# Designing a nanobody against an anti-sigma factor antagonist

The target is an anti-sigma factor antagonist from Alphaproteobacteria.

Target sequence: MNHNKRFSMKYAIDSTPEKIYITIEGRLTYTDYNTFNYITNAIGEYDNQQCVIDLAEVDFIDSAGLGMLLLARDKVSKNKGQIIIKSPQGQVNKMLELSKFDTIFLIER

Starting nanobody binder, numbered sequentially: QVQLQESGGGLVQPGGSLRLSCAASGDVSRILMIGWYRQSPGKQRELVATIGRKGSTYHVYSVKGRFTISRENAKNAWYLQMNSLKPEDTGVYYCHAIVNRGPDSWGQGTQVTVSS

A model of the two together, with the target as the first chain:
């Protein structure tokens, strides 16, 4: 049975000069690249800003999605900020572990 | 809440120019990012260009060098200058806002038709 889903990435942003908190829901895959890039253009508007990417409601990530997280890290680092990946679940957590993202991100489970 | 109103669409010949405008009202201080999207017949809505609060811009490859997103600080208004228009640029153009601590906002759309 083919079960094609409307897998739009949903998001919410809470930003202050000290912290930008990005909540993502759904999927983080190649088809979400332009949307993800759009929302992460808010990253780096302030120096030393902490960036939290909350993945608690993300149920699937592919290799392009992992690359998108790396791009977000680059934007944060350019402004001397800190990035935290928060609450990866299921397949997403497994992908982060297999890709050894704990070695290059602070992950809060 | 943030409300967005587009204007400036129309019919233009290939090689021509149009300037789209997006005016914001409501909780405009909460706008984090403005983007322009377009939707061609039978296709999904796609991002065209974005601009941040500090004025940083991004343009997708297919419009880079031809389209320019910009901002008018004094009026809560944003523009998409579209030059060297091609038939493939035809579609409905939507202004979009990412809103701090609130839902995104979409305009109603403005039609751009590029044909001889």
């Amino acid at each position: 049975m083919n079960h094609n889903k409307r897998f739009s990435m949903k998001y919410a942003i809470d930003s202050t000069p000290e912290k930008i908190y990005i909540t993502i829901e759904g999927r983080l895959t190649y088809t979400d690249y332009n949307t993800f890039n759009y929302i992460t253009n808010a990253i780096g508007e302030y120096d030393n800003q902490q960036c939290v990417i909350d993945l608690a409601e993300v149920d699937f990530i592919d290799s392009a999605g992992l690359g998108m997280l790396l791009l977000a890290r680059d934007k944060v680092s350019k402004n001397k900020g800190q990035i935290i990946i928060k609450s990866p679940q299921g397949q997403v957590n497994k992908m982060l572990e297999l890709s050894k993202f704990d070695t290059i991100f602070l992950i809060e489970r | 809440q943030v409300q967005l109103q587009e204007s400036g669409g129309g019919l233009v010949q290939p090689g021509g120019s149009l300037r789209l405008s997006c005016a914001a009202s409501g909780d405009v201080s909460r706008i984090l990012m403005i983007g322009w999207y377009r939707q061609s017949p039978g296709k999904q809505r796609e991002l065209v260009a974005t601009i941040g609060r500090k004025g940083s811009t991004y343009h997708v490859y297919s419009v880079k060098g031809r389209f320019t997103i910009s901002r008018e600080n004094a009026k809560n208004a944003w523009y998409l200058q579209m030059n060297s228009l091609k038939p493939e640029d035809t579609g409905v153009y939507y202004c979009h806002a990412i809103v701090n601590r609130g839902p995104d906002s979409w305009g109603q759309g403005t039609q751009v038709t590029v044909s001889s």

Every structure and binding outcome described here is computed rather than measured.

## Design 1: L32F

The binder's Leu32, in CDR1, rests against target Ile13 and Ser15. What is the expected effect of L32F on binding, relative to the starting design?

Result: Likely much impaired. The variant cannot be placed reliably on the target, perhaps because a rigid ring does not fit leucine's space. The starting design remains the incumbent, the best so far.

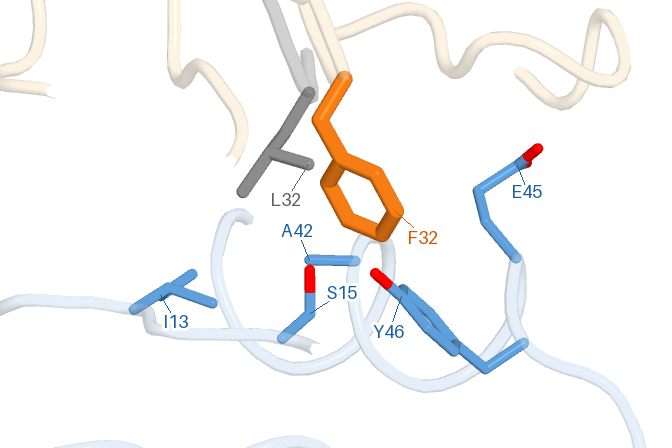
L32F near target Ile13, Ser15 and Tyr46, with the old side chain gray, the new one orange and target residues blue. Here and below, any dashes link polar atoms that lie close in one sampled model; the text goes by what most predictions agree on, which may be fewer bonds.

## Design 2: M33L

Met33 in CDR1 lies against Tyr38, Asn41 and Ala42 on a target helix. Is the predicted interaction reinforced by M33L?

Result: No, likely undermined. No dependable binding pose emerges. Branched leucine may follow the helix surface less well than slender, flexible methionine.

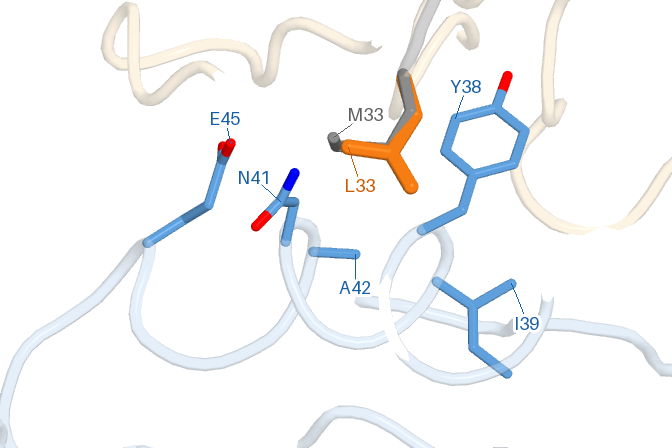
M33L beside target Tyr38, Asn41 and Ala42.

## Design 3: T57S/D104E

Thr57 in CDR2 has no lasting target contact, while Asp104 in CDR3 touches and hydrogen-bonds to target Tyr11. Would T57S/D104E be expected to bind less well than the incumbent?

Result: No, it is predicted to bind better, and both mutations carry forward. Ser57 stays clear of the target, and Glu104 only grazes target Met1, Asn2 and Tyr11. These contacts do not explain the gain, and neither mutation can be credited alone.

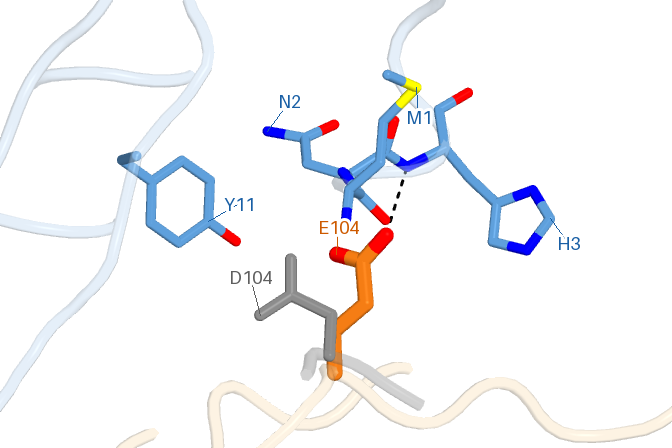
D104E near target Met1, Asn2, His3 and Tyr11.

## Design 4: K54V/G55R

In CDR2, Lys54 lies against target Glu45 and hydrogen-bonds to the backbone of target Gly44 and Glu45. Gly55 makes no stable contact. Does K54V/G55R reduce predicted affinity?

Result: No, predicted affinity increases, and both mutations are kept. The pose shifts, and Val54 meets target Glu45 and Tyr46. Arg55 lies along target Glu45, forms a salt bridge with Asp47 and hydrogen-bonds to Asn79. The backbones at binder positions 53 to 55 hydrogen-bond to target Glu45. A nonpolar contact beside a charge pair plausibly outweighs losses elsewhere, including Met33's contact with target Tyr38.

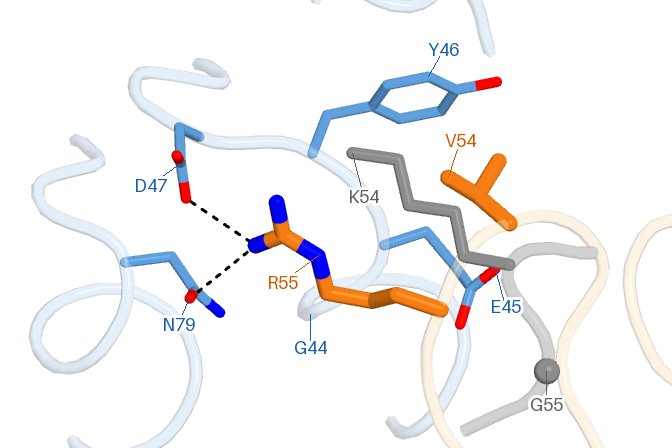
K54V/G55R near target Glu45, Tyr46, Asp47 and Asn79, with the old binder laid onto the new pose.

## Design 5: M33L

In the shifted pose, the binder's Met33 touches target Asn41 and Ala42. Does M33L strengthen modelled binding here?

Result: No, modelled binding gets weaker. Leu33 reaches target Tyr38 and keeps Asn41 but leaves Ala42, again suggesting a less suitable shape.

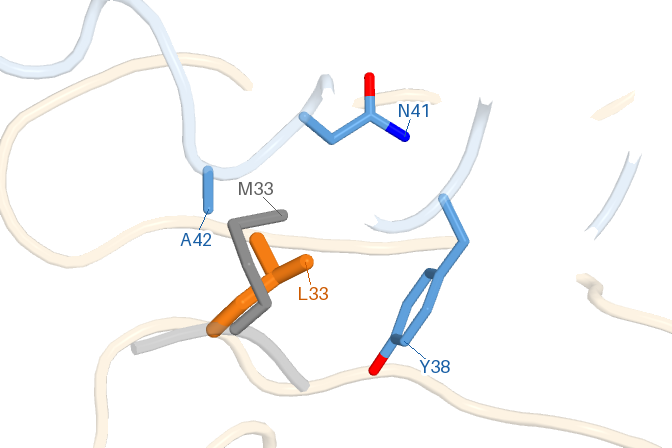
M33L with target Tyr38, Asn41 and Ala42.

## Design 6: I34M

Ile34 in CDR1 only brushes target Tyr38. Is I34M predicted to bind better than the incumbent, worse, or the same?

Result: Better, and it becomes the incumbent. Met34 also has little contact with target Tyr38. However, binder Met33 regains that tyrosine, and framework Leu47 and Tyr61 settle against target Asn34, although Thr50 loses its hydrogen bond to target Asn41. The benefit may be indirect, through the seating of nearby residues.

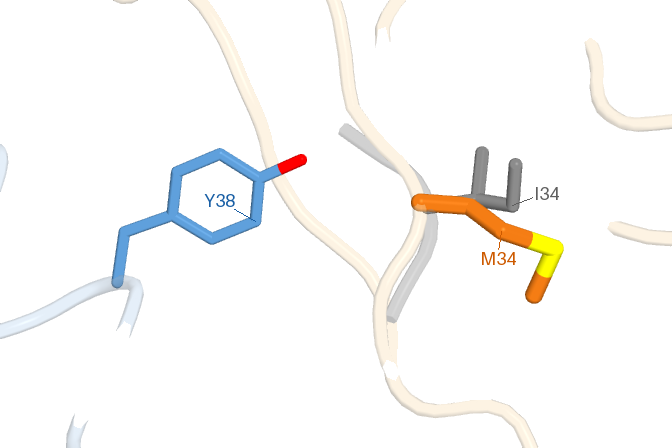
I34M near target Tyr38.

## Design 7: M33F/R55K

The binder's Met33 covers target Tyr38, Asn41 and Ala42, while Arg55 engages target Glu45 and Asp47. What binding outcome is expected from M33F/R55K?

Result: Likely much impaired. Lys55 preserves arginine's contacts and adds a hydrogen bond to target Asn79. Phe33 exchanges target Tyr38 for Glu45, and binder Ile98 loses target Ile39. The ring may disturb packing on the helix, though this pair cannot isolate the cause.

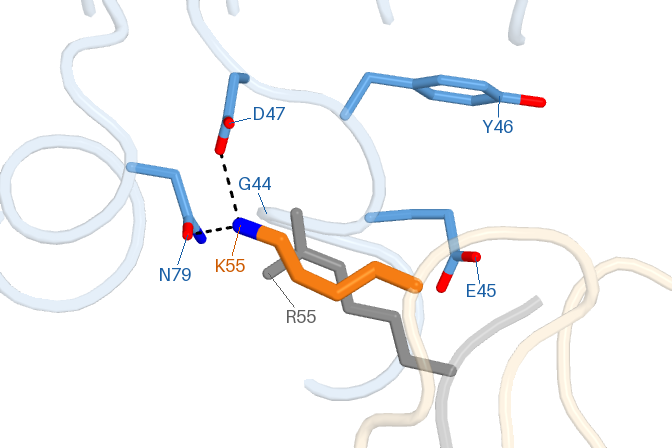
R55K near target Glu45, Asp47 and Asn79.

## Design 8: S56G

Ser56 in CDR2 has no persistent contact with the target. Is S56G likely to reinforce the predicted interaction?

Result: No, it is likely left about as is, and the incumbent stays. Gly56 merely skims target Glu45, so the serine side chain probably contributes little.

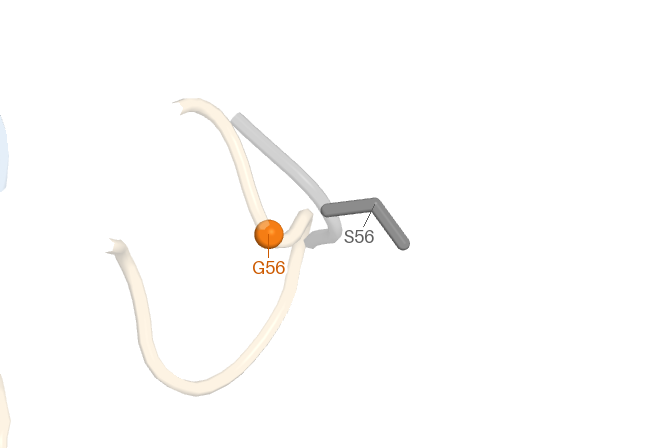
S56G, with no target residue close enough to draw.

## Design 9: G102R

Gly102 in CDR3 does not steadily touch the target. Would G102R be expected to bind less well than the incumbent?

Result: No, about as well in the prediction, and it is not adopted. Arg102 finds no lasting partner either, which probably leaves its charge with little to offer.

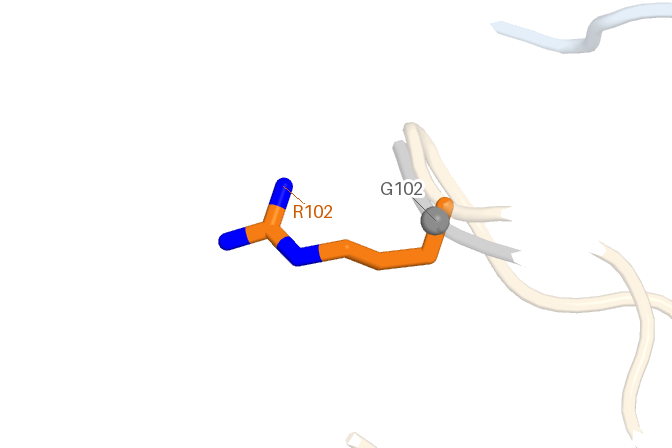
G102R, with no target residue within drawing range.

## Design 10: M33L

With Met34 now beside it, the binder's Met33 contacts target Tyr38, Asn41 and Ala42. Does M33L reduce predicted affinity in this setting?

Result: Yes, predicted affinity falls sharply. Leu33 keeps the same partners. Binder Thr50 and Tyr61 gain hydrogen bonds to target Asn41, while Tyr61 leaves target Asn34. These changes hardly explain so large a drop, but touching the same residues need not mean fitting them equally well.

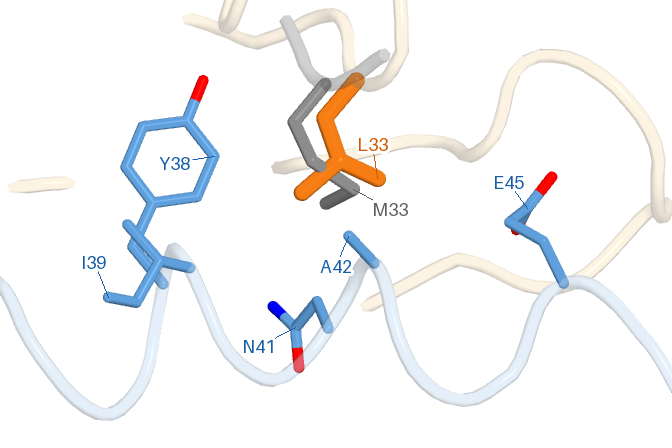
M33L against the target helix bearing Tyr38, Asn41 and Ala42.

## Design 11: S57A

The binder's Ser57 now lightly touches target Glu45. Does S57A strengthen modelled binding?

Result: No, modelled binding weakens. Ala57 has no steady contact. Binder Arg55 gains target Gly44, but His59 loses a hydrogen bond to target Asn41 and Tyr61 slips off target Asn34. Serine's small polar side chain may help position this part of CDR2.

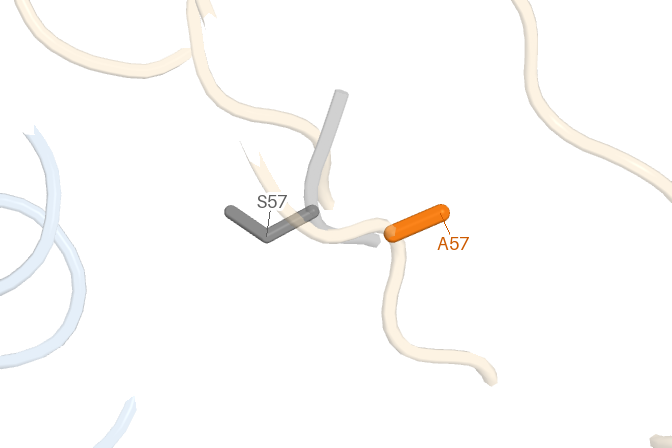
S57A, with the old binder laid onto the new pose and no target residue close enough to draw.

## Design 12: N100Q/G102R

In CDR3, Asn100 rests on target Ser15 and hydrogen-bonds to its backbone, while Gly102 has no steady partner. Is N100Q/G102R predicted to be better, worse, or the same for binding?

Result: Much worse, with no reliable pose. Since G102R alone changes little, suspicion falls on N100Q or the combination. Glutamine's extra methylene may carry the amide past its backbone partner.

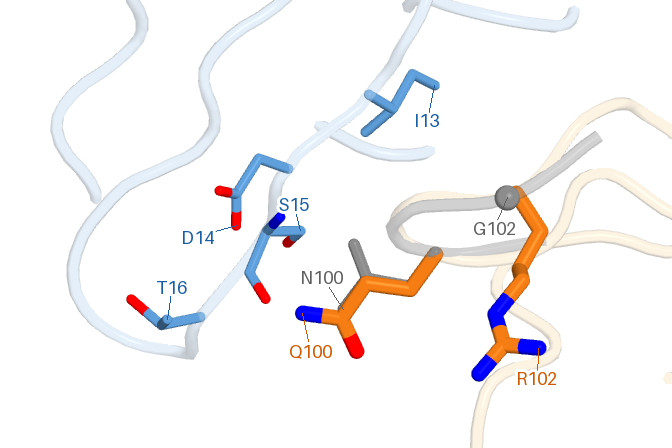
N100Q/G102R laid onto the earlier design's pose, near target Ile13, Asp14, Ser15 and Thr16.

## Design 13: M33L/S56G

The binder's Met33 sits on target Tyr38, Asn41 and Ala42, and Ser56 has no regular contact. How is M33L/S56G expected to compare with the incumbent?

Result: Binding is likely much impaired. Leu33 loses target Tyr38, and Gly56 finds no partner. Binder Leu47, Val54 and His59 also lose their contacts with target Asn34, Glu45 and Asn41, respectively. Given how each mutation fares alone, leucine is the probable cause.

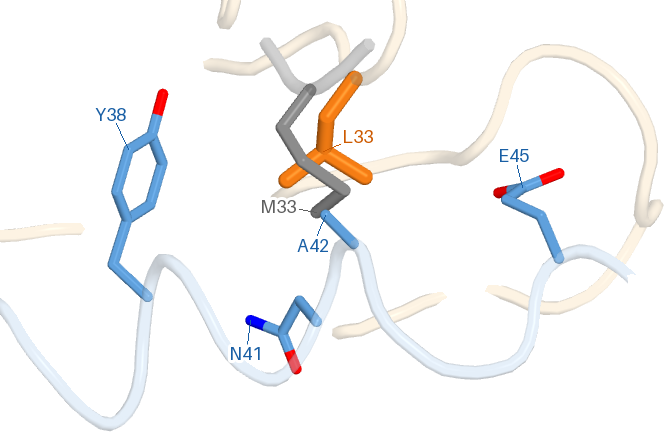
M33L near target Tyr38, Asn41, Ala42 and Glu45.

## Design 14: P103G

Pro103 in CDR3 makes no sustained target contact. Is the predicted interaction reinforced by P103G?

Result: Yes, likely reinforced, and the mutation is kept. Gly103 also stays off the target. Elsewhere, binder Leu32 gains packing and a backbone hydrogen bond with target Tyr46, and Met33 reaches target Glu45. Binder Gly35 loses its backbone hydrogen bond to target Tyr38, and Val54 its packing on target Glu45. Removing proline's constraint may let the loops settle more favorably.

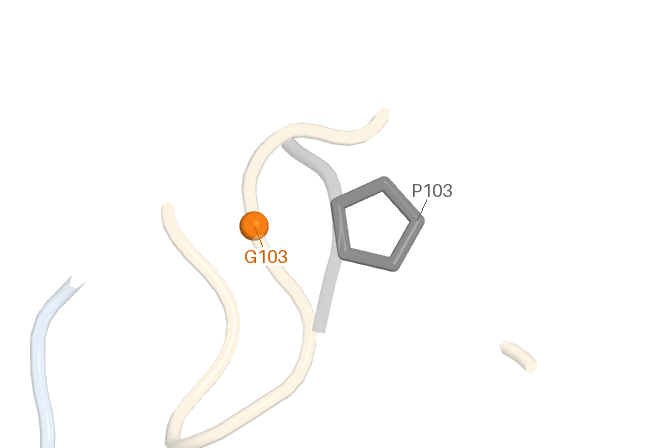
P103G, with no target residue near enough to show.

## Design 15: M34I/G52S

The binder's Met34 grazes target Tyr38, and Gly52 in CDR2 grazes target Glu45. Would M34I/G52S be expected to bind less well than the incumbent?

Result: Yes, far less well in the prediction. Ile34 still only brushes target Tyr38, and Ser52 has no stable contact. Binder Gly35 and His96 gain backbone hydrogen bonds to that tyrosine, but Leu32 loses target Tyr46 and Met33 loses target Glu45. Undoing I34M probably costs something, and serine may strain a loop suited to glycine, but their shares cannot be separated.

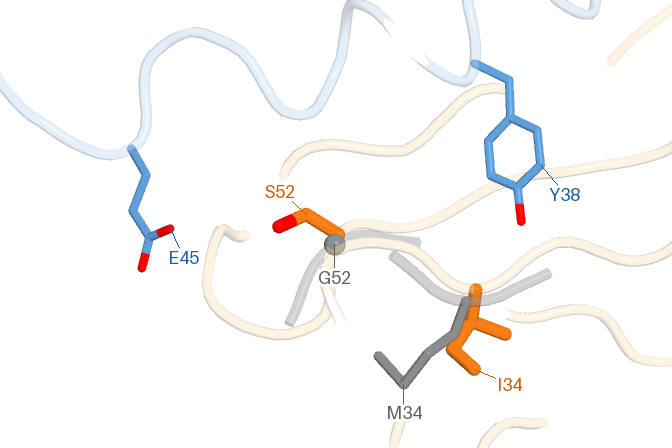
M34I/G52S near target Tyr38 and Glu45.

## Design 16: V54K

The binder's Val54 lies against target Tyr46 and makes a backbone hydrogen bond to target Glu45. Does V54K reduce predicted affinity?

Result: Yes, predicted affinity decreases. Lys54 engages target Gly44 and Glu45 but leaves Tyr46. Binder Arg55 loses target Glu45, and Leu32 loses its hydrogen bond to target Tyr46, although Tyr58 gains one to target Asn34. Compact, nonpolar valine seems to suit the tyrosine better, suggesting that it contributes to the gain in design 4.

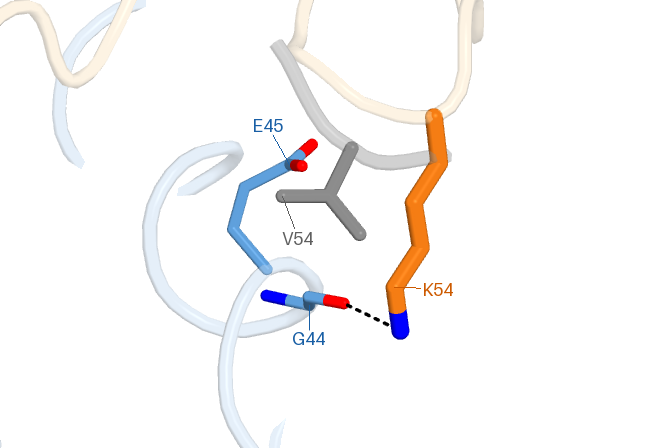
V54K near target Gly44 and Glu45, with the old binder laid onto the new pose.

## What this target wants from a binder

The best design overall is design 14, which carries I34M/K54V/G55R/T57S/P103G/D104E. It is predicted to bind far better than the starting design, with a confidently modelled interface.

Final sequence: QVQLQESGGGLVQPGGSLRLSCAASGDVSRILMMGWYRQSPGKQRELVATIGRVRSSYHVYSVKGRFTISRENAKNAWYLQMNSLKPEDTGVYYCHAIVNRGGESWGQGTQVTVSS

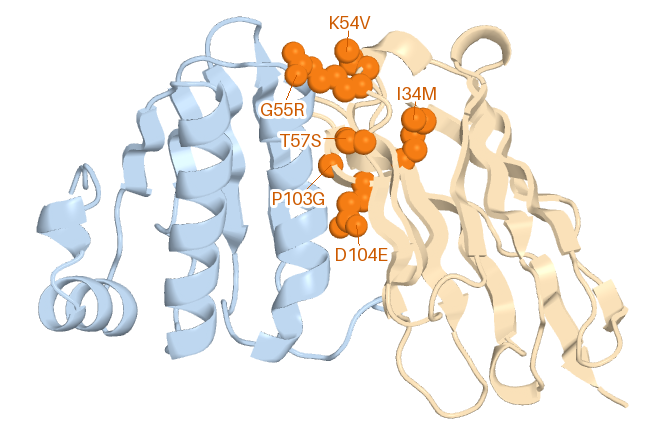
The final complex, with the target pale blue, the binder pale orange and side chains that differ from the start as orange spheres.

On the target helix, the predictions favor flexible methionine at binder position 33. Target Tyr38 is surrounded by that residue and by binder Tyr37, Leu47, Thr50, His96 and Ile98, the last five untested by mutation. Around target Glu45, Tyr46 and Asp47, they favor Leu32 and compact Val54 against the tyrosine, Arg55 paired with the aspartate, and Ser57 hydrogen-bonding to the glutamate.

Along the target strand, the favored design keeps Asn100's short amide at target Ser15. Binder Arg101 pairs with target Asp14 and the Ile13 backbone, and Glu104 hydrogen-bonds to target Tyr11. Met34 and Gly103 are also preferred, apparently for indirect reasons.

The predictions disfavor phenylalanine at binder position 32, leucine at 33, lysine at 54 and alanine at 57. Phe33, Ser52 and Gln100 are suspect, though each appears only alongside another mutation.